# Substitutions in a minibinder against the TipAS antibiotic-recognition domain

The target is a TipAS antibiotic-recognition domain-containing protein from Bacillota.

Target sequence: MPAYDESYLDGMITKTRYLFKLIGRNCSDPFSAIADYMKSDYRKYMDMGNPMYLNKTPKQIMEELDIRIQNDSEINEKYDEFILEWMADIYVYMQWKYDLSSAEIIEKTTPESLYQKYYPLHETSIENGVRKLLSM

Starting binder sequence: GLLEYLRERAKELVEELNDVLKDFEEDEAVLEAYFEVYDARININMPGQSEEAVRRQAEEFDEAVEEFRAEVARAEQ

A model of the two together, with the target as the first chain:
Amino acid sequence: MPAYDESYLDGMITKTRYLFKLIGRNCSDPFSAIADYMKSDYRKYMDMGNPMYLNKTPKQIMEELDIRIQNDSEINEKYDEFILEWMADIYVYMQWKYDLSSAEIIEKTTPESLYQKYYPLHETSIENGVRKLLSM
Amino acid sequence: GLLEYLRERAKELVEELNDVLKDFEEDEAVLEAYFEVYDARININMPGQSEEAVRRQAEEFDEAVEEFRAEVARAEQ
């Protein structure tokens, strides 16, 4: 059963895409920051299937988790933002569709390993990509 | 009733704005305004609120929608 009502899904994907893009720009180690976010108390409450506690913008989330502080003077361009946004799609859909905890997801599919799987996995739908990842 | 009406109206507006957003996904001011609308809908749906509280949340939602539309209008220029 999905973790929350489907009418919230598009917005959650959009928020997480932007959050991951901000992380990629502002963190020296974006993969560690994404993992910290997925293991945070913030995701713990989201994962409990109650989107009613999700009233924070991506910038507010960054501030509350203190993610932004590593690269204030220079924009980090080490990682492809399209791939980071695709990772957001994968993680959000996986959590929502299968009612998994984000902490479990990140342990099985680390940000670095997911980033490396973009080609060719991105060529399939997000739904098929998630099923393939869960079957591993 | 009124609560069901306000909640369904907010849902339908967010779905409409999701479609509009597809043309402005790279405009950060439009995105930030969108997140305020999305979060305002969450506030309308919070359980345990009086009708008066939900009406106030619906007014804040309408203000957020106006700000989003203003940002879209700016981006179209």

All structures and binding outcomes described here are computed predictions, not measurements.

## Step 1: D39N

Is D39N, in the binder's second helix, likely to strengthen binding?

Prediction: No, it is probably neutral. Binder D39 forms a salt bridge with target K15 and a hydrogen bond to the backbone of target T57. The uncharged N39 instead hydrogen-bonds to target K15 and the backbone of target N55, while binder E28 loses its hydrogen bond to target Y18. The new bonds may offset the losses. The starting design is kept.

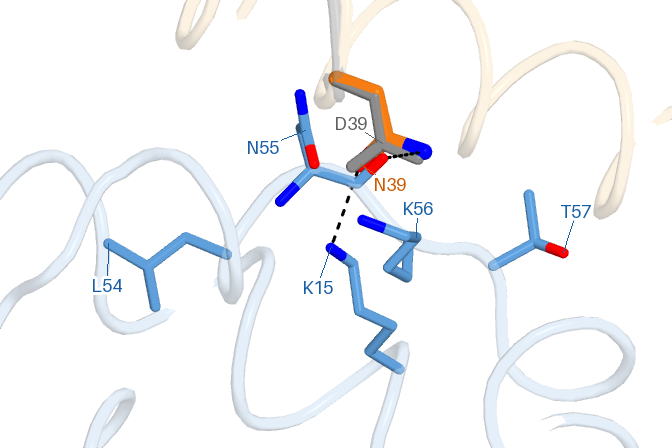
D39N beside target K15, N55 and T57, with the old side chain gray, the new one orange and target residues blue. Each close-up shows one of several predicted models, with close polar atoms joined by dashes; the description keeps to bonds found in a majority of the models.

## Step 2: N43Y

Suppose the budget covers only variants expected to bind better. Does N43Y, in the second helix, qualify?

Prediction: It doesn't; computed binding falls sharply. Like N43, binder Y43 hydrogen-bonds to target N55, and it also rests against that residue. However, binder F35, I42 and M46 lose contact with target T57, N55 and M52, respectively. Fitting in the large ring seems to disturb its neighbours, and N43 stays.

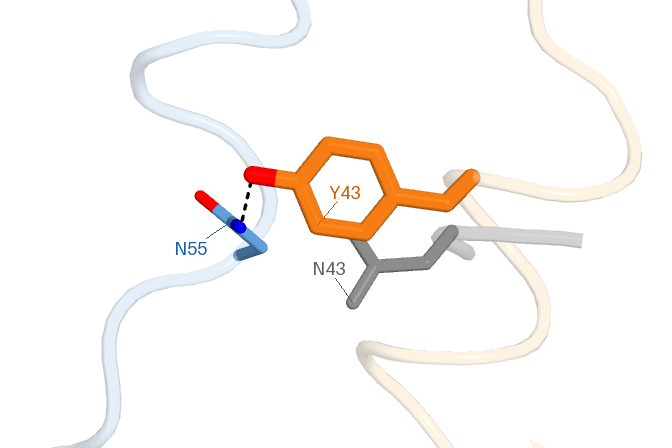
N43Y next to target N55.

## Step 3: F35Y

Does F35Y, in the second helix, compromise recognition of the target?

Prediction: Yes, modelled recognition is severely compromised. Binder F35 sits among target T14, K15, Y18, T57 and P58. The variant cannot be placed reliably on the target, so its contacts are unknown. One inference is that this enclosed site has no room or polar partner for an added hydroxyl. F35 stays.

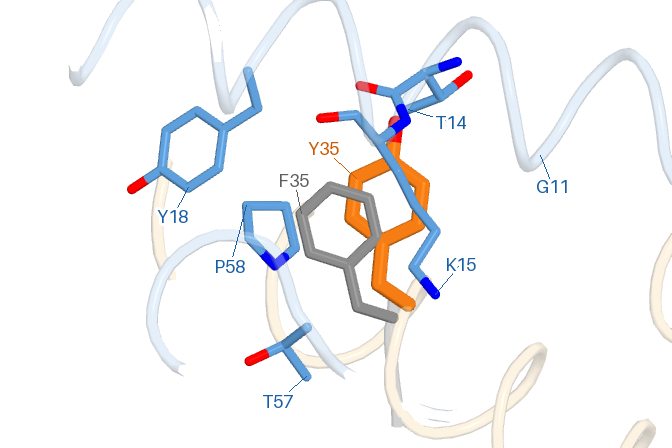
F35Y laid onto the earlier design's pose, among target T14, K15, Y18, T57 and P58.

## Step 4: Y34F

Is Y34F, in the second helix, likely to strengthen binding?

Prediction: No, it is expected to weaken it. Binder Y34 lies against target G11 and T14, whereas F34 only grazes G11. Since the two side chains differ by just a hydroxyl, that group probably extends the ring's reach or helps position it on the target helix. Y34 is kept.

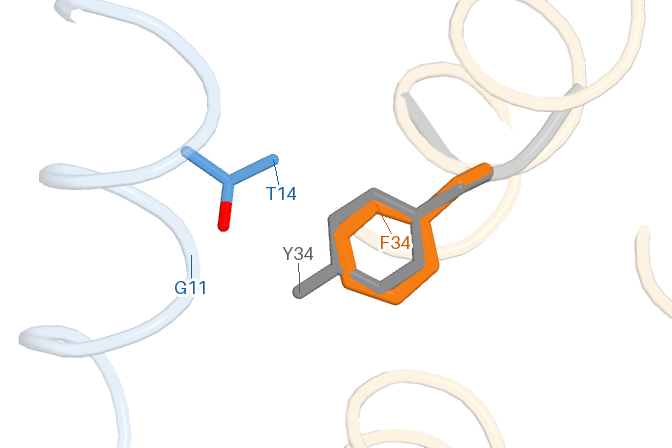
Y34F beside target G11 and T14.

## Step 5: R41K

If only gains in predicted binding are worth paying for, does R41K, in the second helix, qualify?

Prediction: It doesn't; modelled binding drops steeply. Binder R41 hydrogen-bonds to the side chain and backbone of target S7 and leans on target Y8. No trustworthy arrangement of the complex emerges with K41. Lysine keeps the positive charge, so arginine's flat end and multiple hydrogen-bond donors are probably what count. R41 stays.

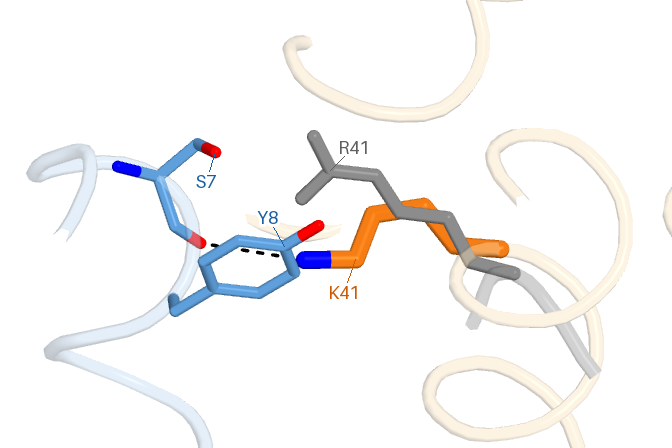
R41K near target S7 and Y8.

## Step 6: E28L

Does E28L, early in the second helix, compromise recognition of the target?

Prediction: Yes, computed recognition suffers greatly. Binder E28 forms a salt bridge with target R25, and both touches and hydrogen-bonds to target Y18. Leucine can make neither polar bond, which may explain the result, though the variant's placement is too uncertain to show it. The starting design remains the best design so far.

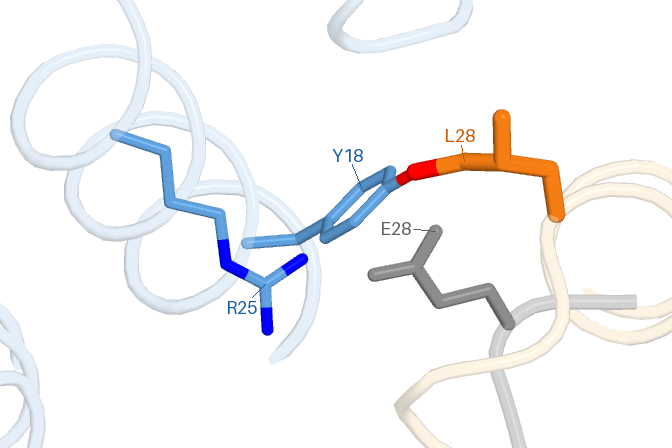
E28L near target Y18 and R25.

## Step 7: N18Q

Is N18Q, in the binder's first helix, likely to strengthen binding?

Prediction: Yes, stronger binding is expected. Binder N18 just brushes target D10, and Q18, longer by one methylene, brushes target G11 as well. Elsewhere, binder Y38 gains contact with target M12, while binder K11 loses contact with target S7 and binder R41 loses its bond to that residue's backbone. These mixed changes do not clearly explain the gain. N18Q is carried forward.

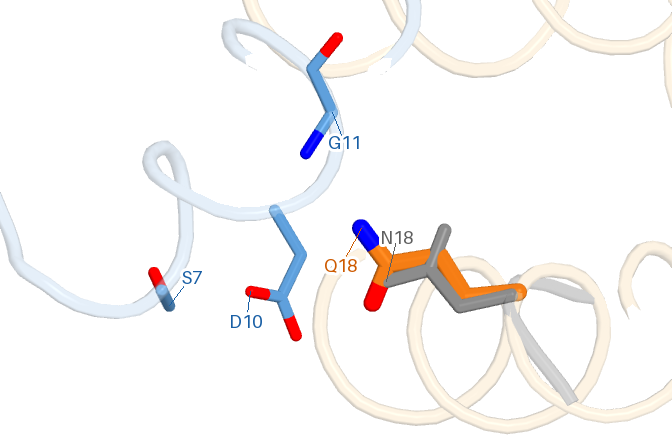
N18Q beside target S7, D10 and G11.

## Step 8: Y38F

With funds only for variants predicted to beat the best design so far, does adding Y38F, in the second helix, qualify?

Prediction: It qualifies; computed binding goes up. Binder Y38 nestles among target Y8, G11, M12 and K15 and hydrogen-bonds to the backbone of Y8. F38 gives up that bond but keeps the packing, and binder Y34 gains contact with target T14. Burying the hydroxyl may have cost more than its bond repaid. Y38F joins N18Q in the best design so far.

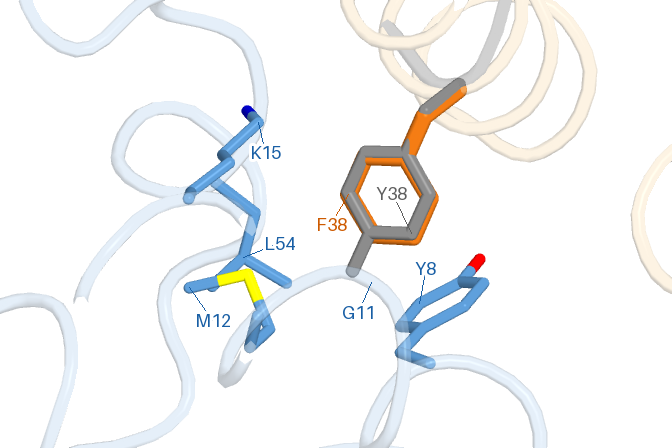
Y38F among target Y8, G11, M12 and K15.

## Step 9: F35V

Does F35V, in the second helix, compromise recognition of the target?

Prediction: No, modelled recognition is about the same. Binder V35 still meets target K15 and T57 but lacks the ring's contacts with target T14, Y18 and P58. Binder E32 gains contact with target Y18, perhaps compensating, while binder D39 loses touch with target K56. Taken with F35Y, this suggests the site accepts a smaller nonpolar group more readily than a longer, polar-tipped one. F35 is retained.

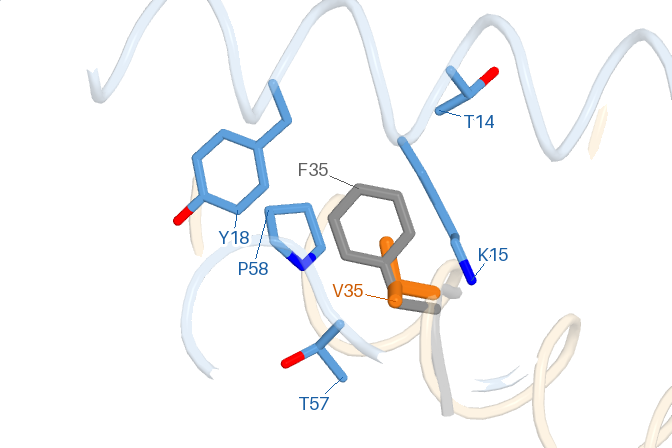
F35V among target T14, K15, Y18, T57 and P58.

## Step 10: N43Y

Is N43Y likely to strengthen binding now that the binder carries N18Q+Y38F?

Prediction: No, it is expected to weaken it greatly. Binder Y43 again keeps the hydrogen bond to target N55 and adds packing there, but binder D39 parts from target K56 and binder M46 from target M52. That M46 contact disappears in both backgrounds, which suggests that bulk here unsettles the nearby binder loop. N43 stays.

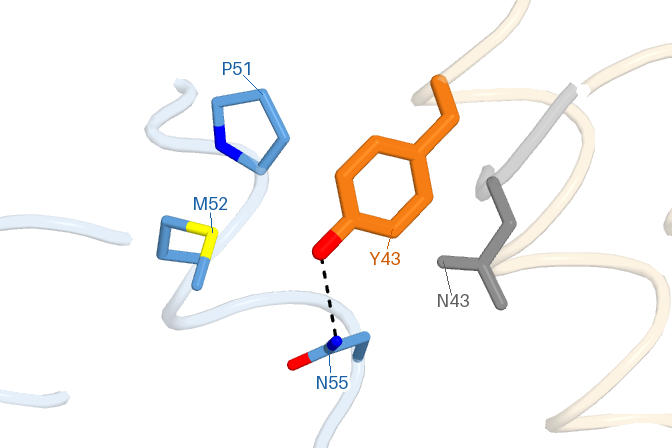
N43Y with target P51, M52 and N55.

## Step 11: Q18K

Only variants with better predicted binding fit the budget. Does Q18K, in the first helix, qualify?

Prediction: It doesn't; computed binding is essentially flat. Where binder Q18 only skims the target, K18 forms a salt bridge with target D10 and lies against both D10 and T14. Meanwhile binder Y34 loses its contacts with target G11 and T14, so the gain and loss plausibly cancel. Q18 is kept.

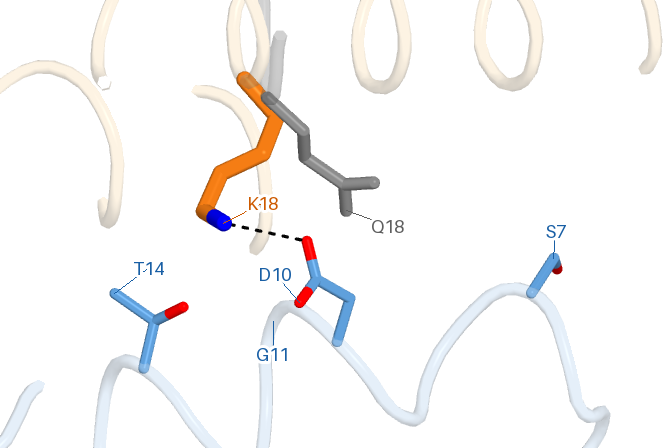
Q18K beside target D10, G11 and T14.

## Step 12: D39Y

Does D39Y, in the second helix, compromise recognition of the target?

Prediction: Yes, modelled recognition is much poorer. Binder Y39 lies along target N55, K56 and T57 and hydrogen-bonds to the K56 backbone, but the salt bridge to target K15 is gone. Binder E28 also loses its salt bridge to target R25, and binder M46 its contact with target P51. Because the neutral N39 was tolerated, bulk or the loss of any bond to target K15 is a likelier cause than charge alone. D39 stays.

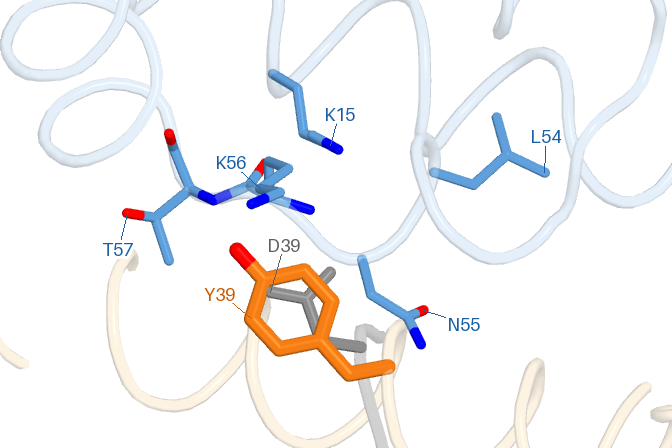
D39Y beside target K15, N55, K56 and T57.

## Step 13: Y34M

Is Y34M, in the second helix, likely to strengthen binding?

Prediction: No, weaker binding is expected. Binder Y34 covers target G11 and T14, but the flexible M34 finds no lasting contact. Binder Q18 gains a hydrogen bond to target T14, and binder F38 picks up T14 while losing target Y8 and M12. Alongside Y34F, this suggests that a nonpolar side chain alone cannot stand in for tyrosine here. Y34 is retained.

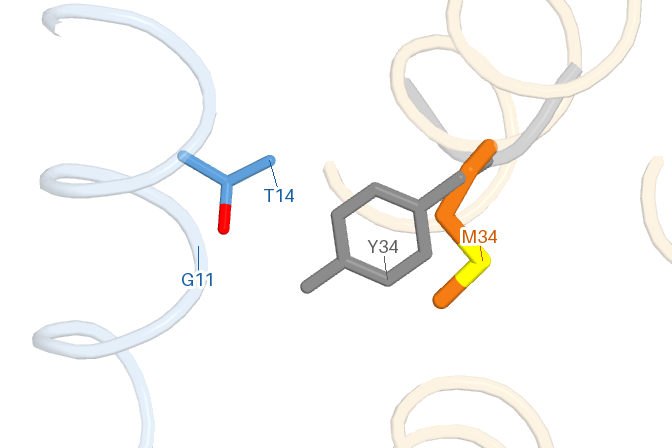
Y34M near target G11 and T14.

## Step 14: L31Y

If a variant must improve predicted binding to be funded, does L31Y, in the second helix, qualify?

Prediction: It doesn't; modelled binding hardly moves. Binder L31 and Y31 both rest on target Y18. Binder E28 lets go of target Y18 and R25 and pairs with target K59, while binder E26 takes over the R25 salt bridge and binder Q18 hydrogen-bonds to target T14. The exchange of partners appears roughly even. L31 is kept.

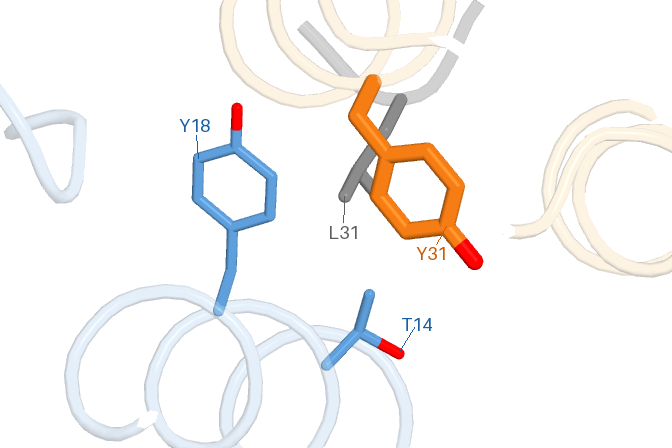
L31Y beside target T14 and Y18.

## Step 15: N45W

Does N45W, at the end of the second helix, compromise recognition of the target?

Prediction: Yes, computed recognition deteriorates sharply. Binder N45 hydrogen-bonds to target Y8, whereas W45 makes only glancing contact with it. Binder Q18 gains packing against target D10, evidently too little to compensate. The large ring seems to sacrifice a well-placed polar bond without finding a surface to cover. N45 stays.

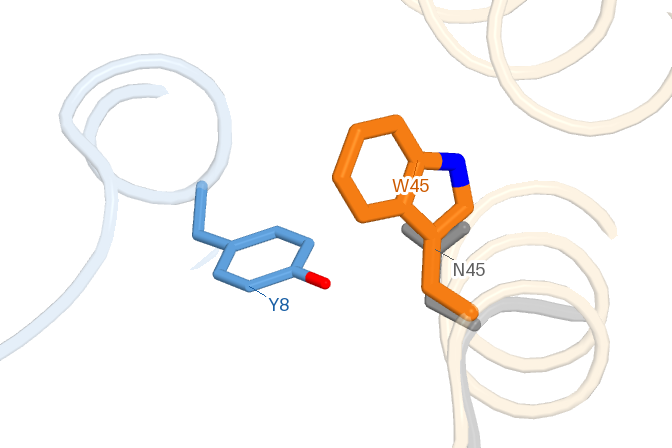
N45W next to target Y8.

## Step 16: I42Q

Is I42Q, in the second helix, likely to strengthen binding?

Prediction: No, far weaker binding is expected. Binder I42 fits between target Y8, L54 and N55. Q42 keeps Y8 but trades the other two for target P51, and binder Y34 loses contact with target T14. A polar amide is probably a poor replacement for a branched hydrocarbon between a ring and a leucine. I42 is retained.

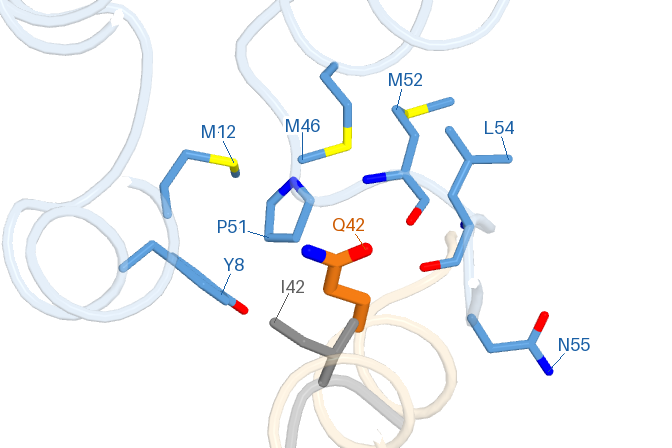
I42Q among target Y8, P51, L54 and N55.

## Step 17: F38I

On a budget reserved for predicted gains in binding, does F38I, in the second helix, qualify?

Prediction: It doesn't; computed binding goes down. Binder I38 keeps the contacts that F38 makes with target G11 and K15 but no longer reaches target Y8 or M12. Both aromatic residues tried here can span the site, so isoleucine is probably too short. F38 stays.

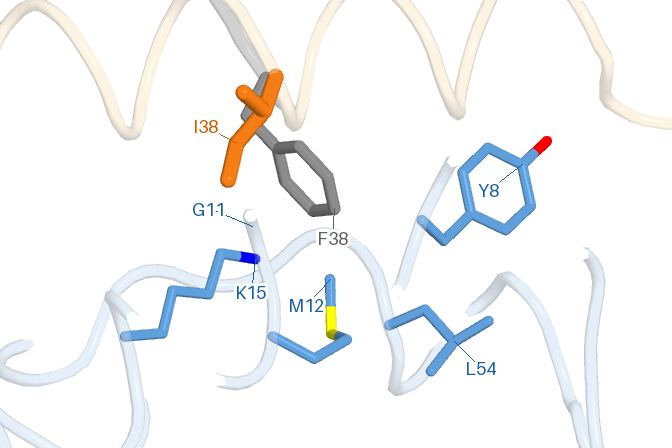
F38I among target Y8, G11, M12 and K15.

## The resulting design: N18Q+Y38F

The best design overall carries N18Q+Y38F. It is predicted to bind far better than the starting design, and its interface is modelled with confidence.

Final binder sequence: GLLEYLRERAKELVEELQDVLKDFEEDEAVLEAYFEVFDARININMPGQSEEAVRRQAEEFDEAVEEFRAEVARAEQ

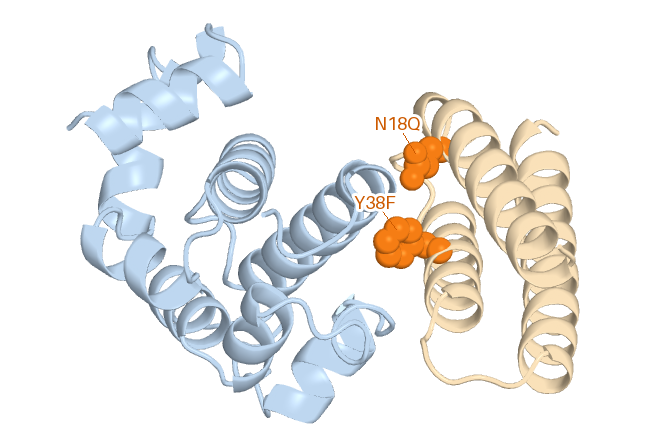
The whole final complex, with the target pale blue, the binder pale orange and the side chains changed by N18Q+Y38F as orange spheres.

## What this target wants from a binder

The predictions favor an interface carried by the binder's second helix, with a largely nonpolar centre. Position 38 does best with phenylalanine reaching target Y8 and M12, position 42 with isoleucine against target Y8 and L54, and position 34 with tyrosine over target G11 and T14. Position 35 accepts phenylalanine or valine, and position 31 leucine or tyrosine.

Around that centre, they favor specific polar partners: binder E28 for target Y18 and R25, binder D39 or N39 for target K15, binder R41 for target S7, binder N43 for target N55, and binder N45 for target Y8. At position 18 of the binder's first helix, glutamine is favored over asparagine, and lysine does about as well as glutamine.

The predictions argue against large aromatic rings at binder positions 39, 43 and 45, leucine at 28, methionine at 34, isoleucine at 38 and glutamine at 42. Even conservative substitutions need care: lysine does not replace arginine at 41, and a ring hydroxyl is favored at 34 but disfavored at 38 and strongly so at 35.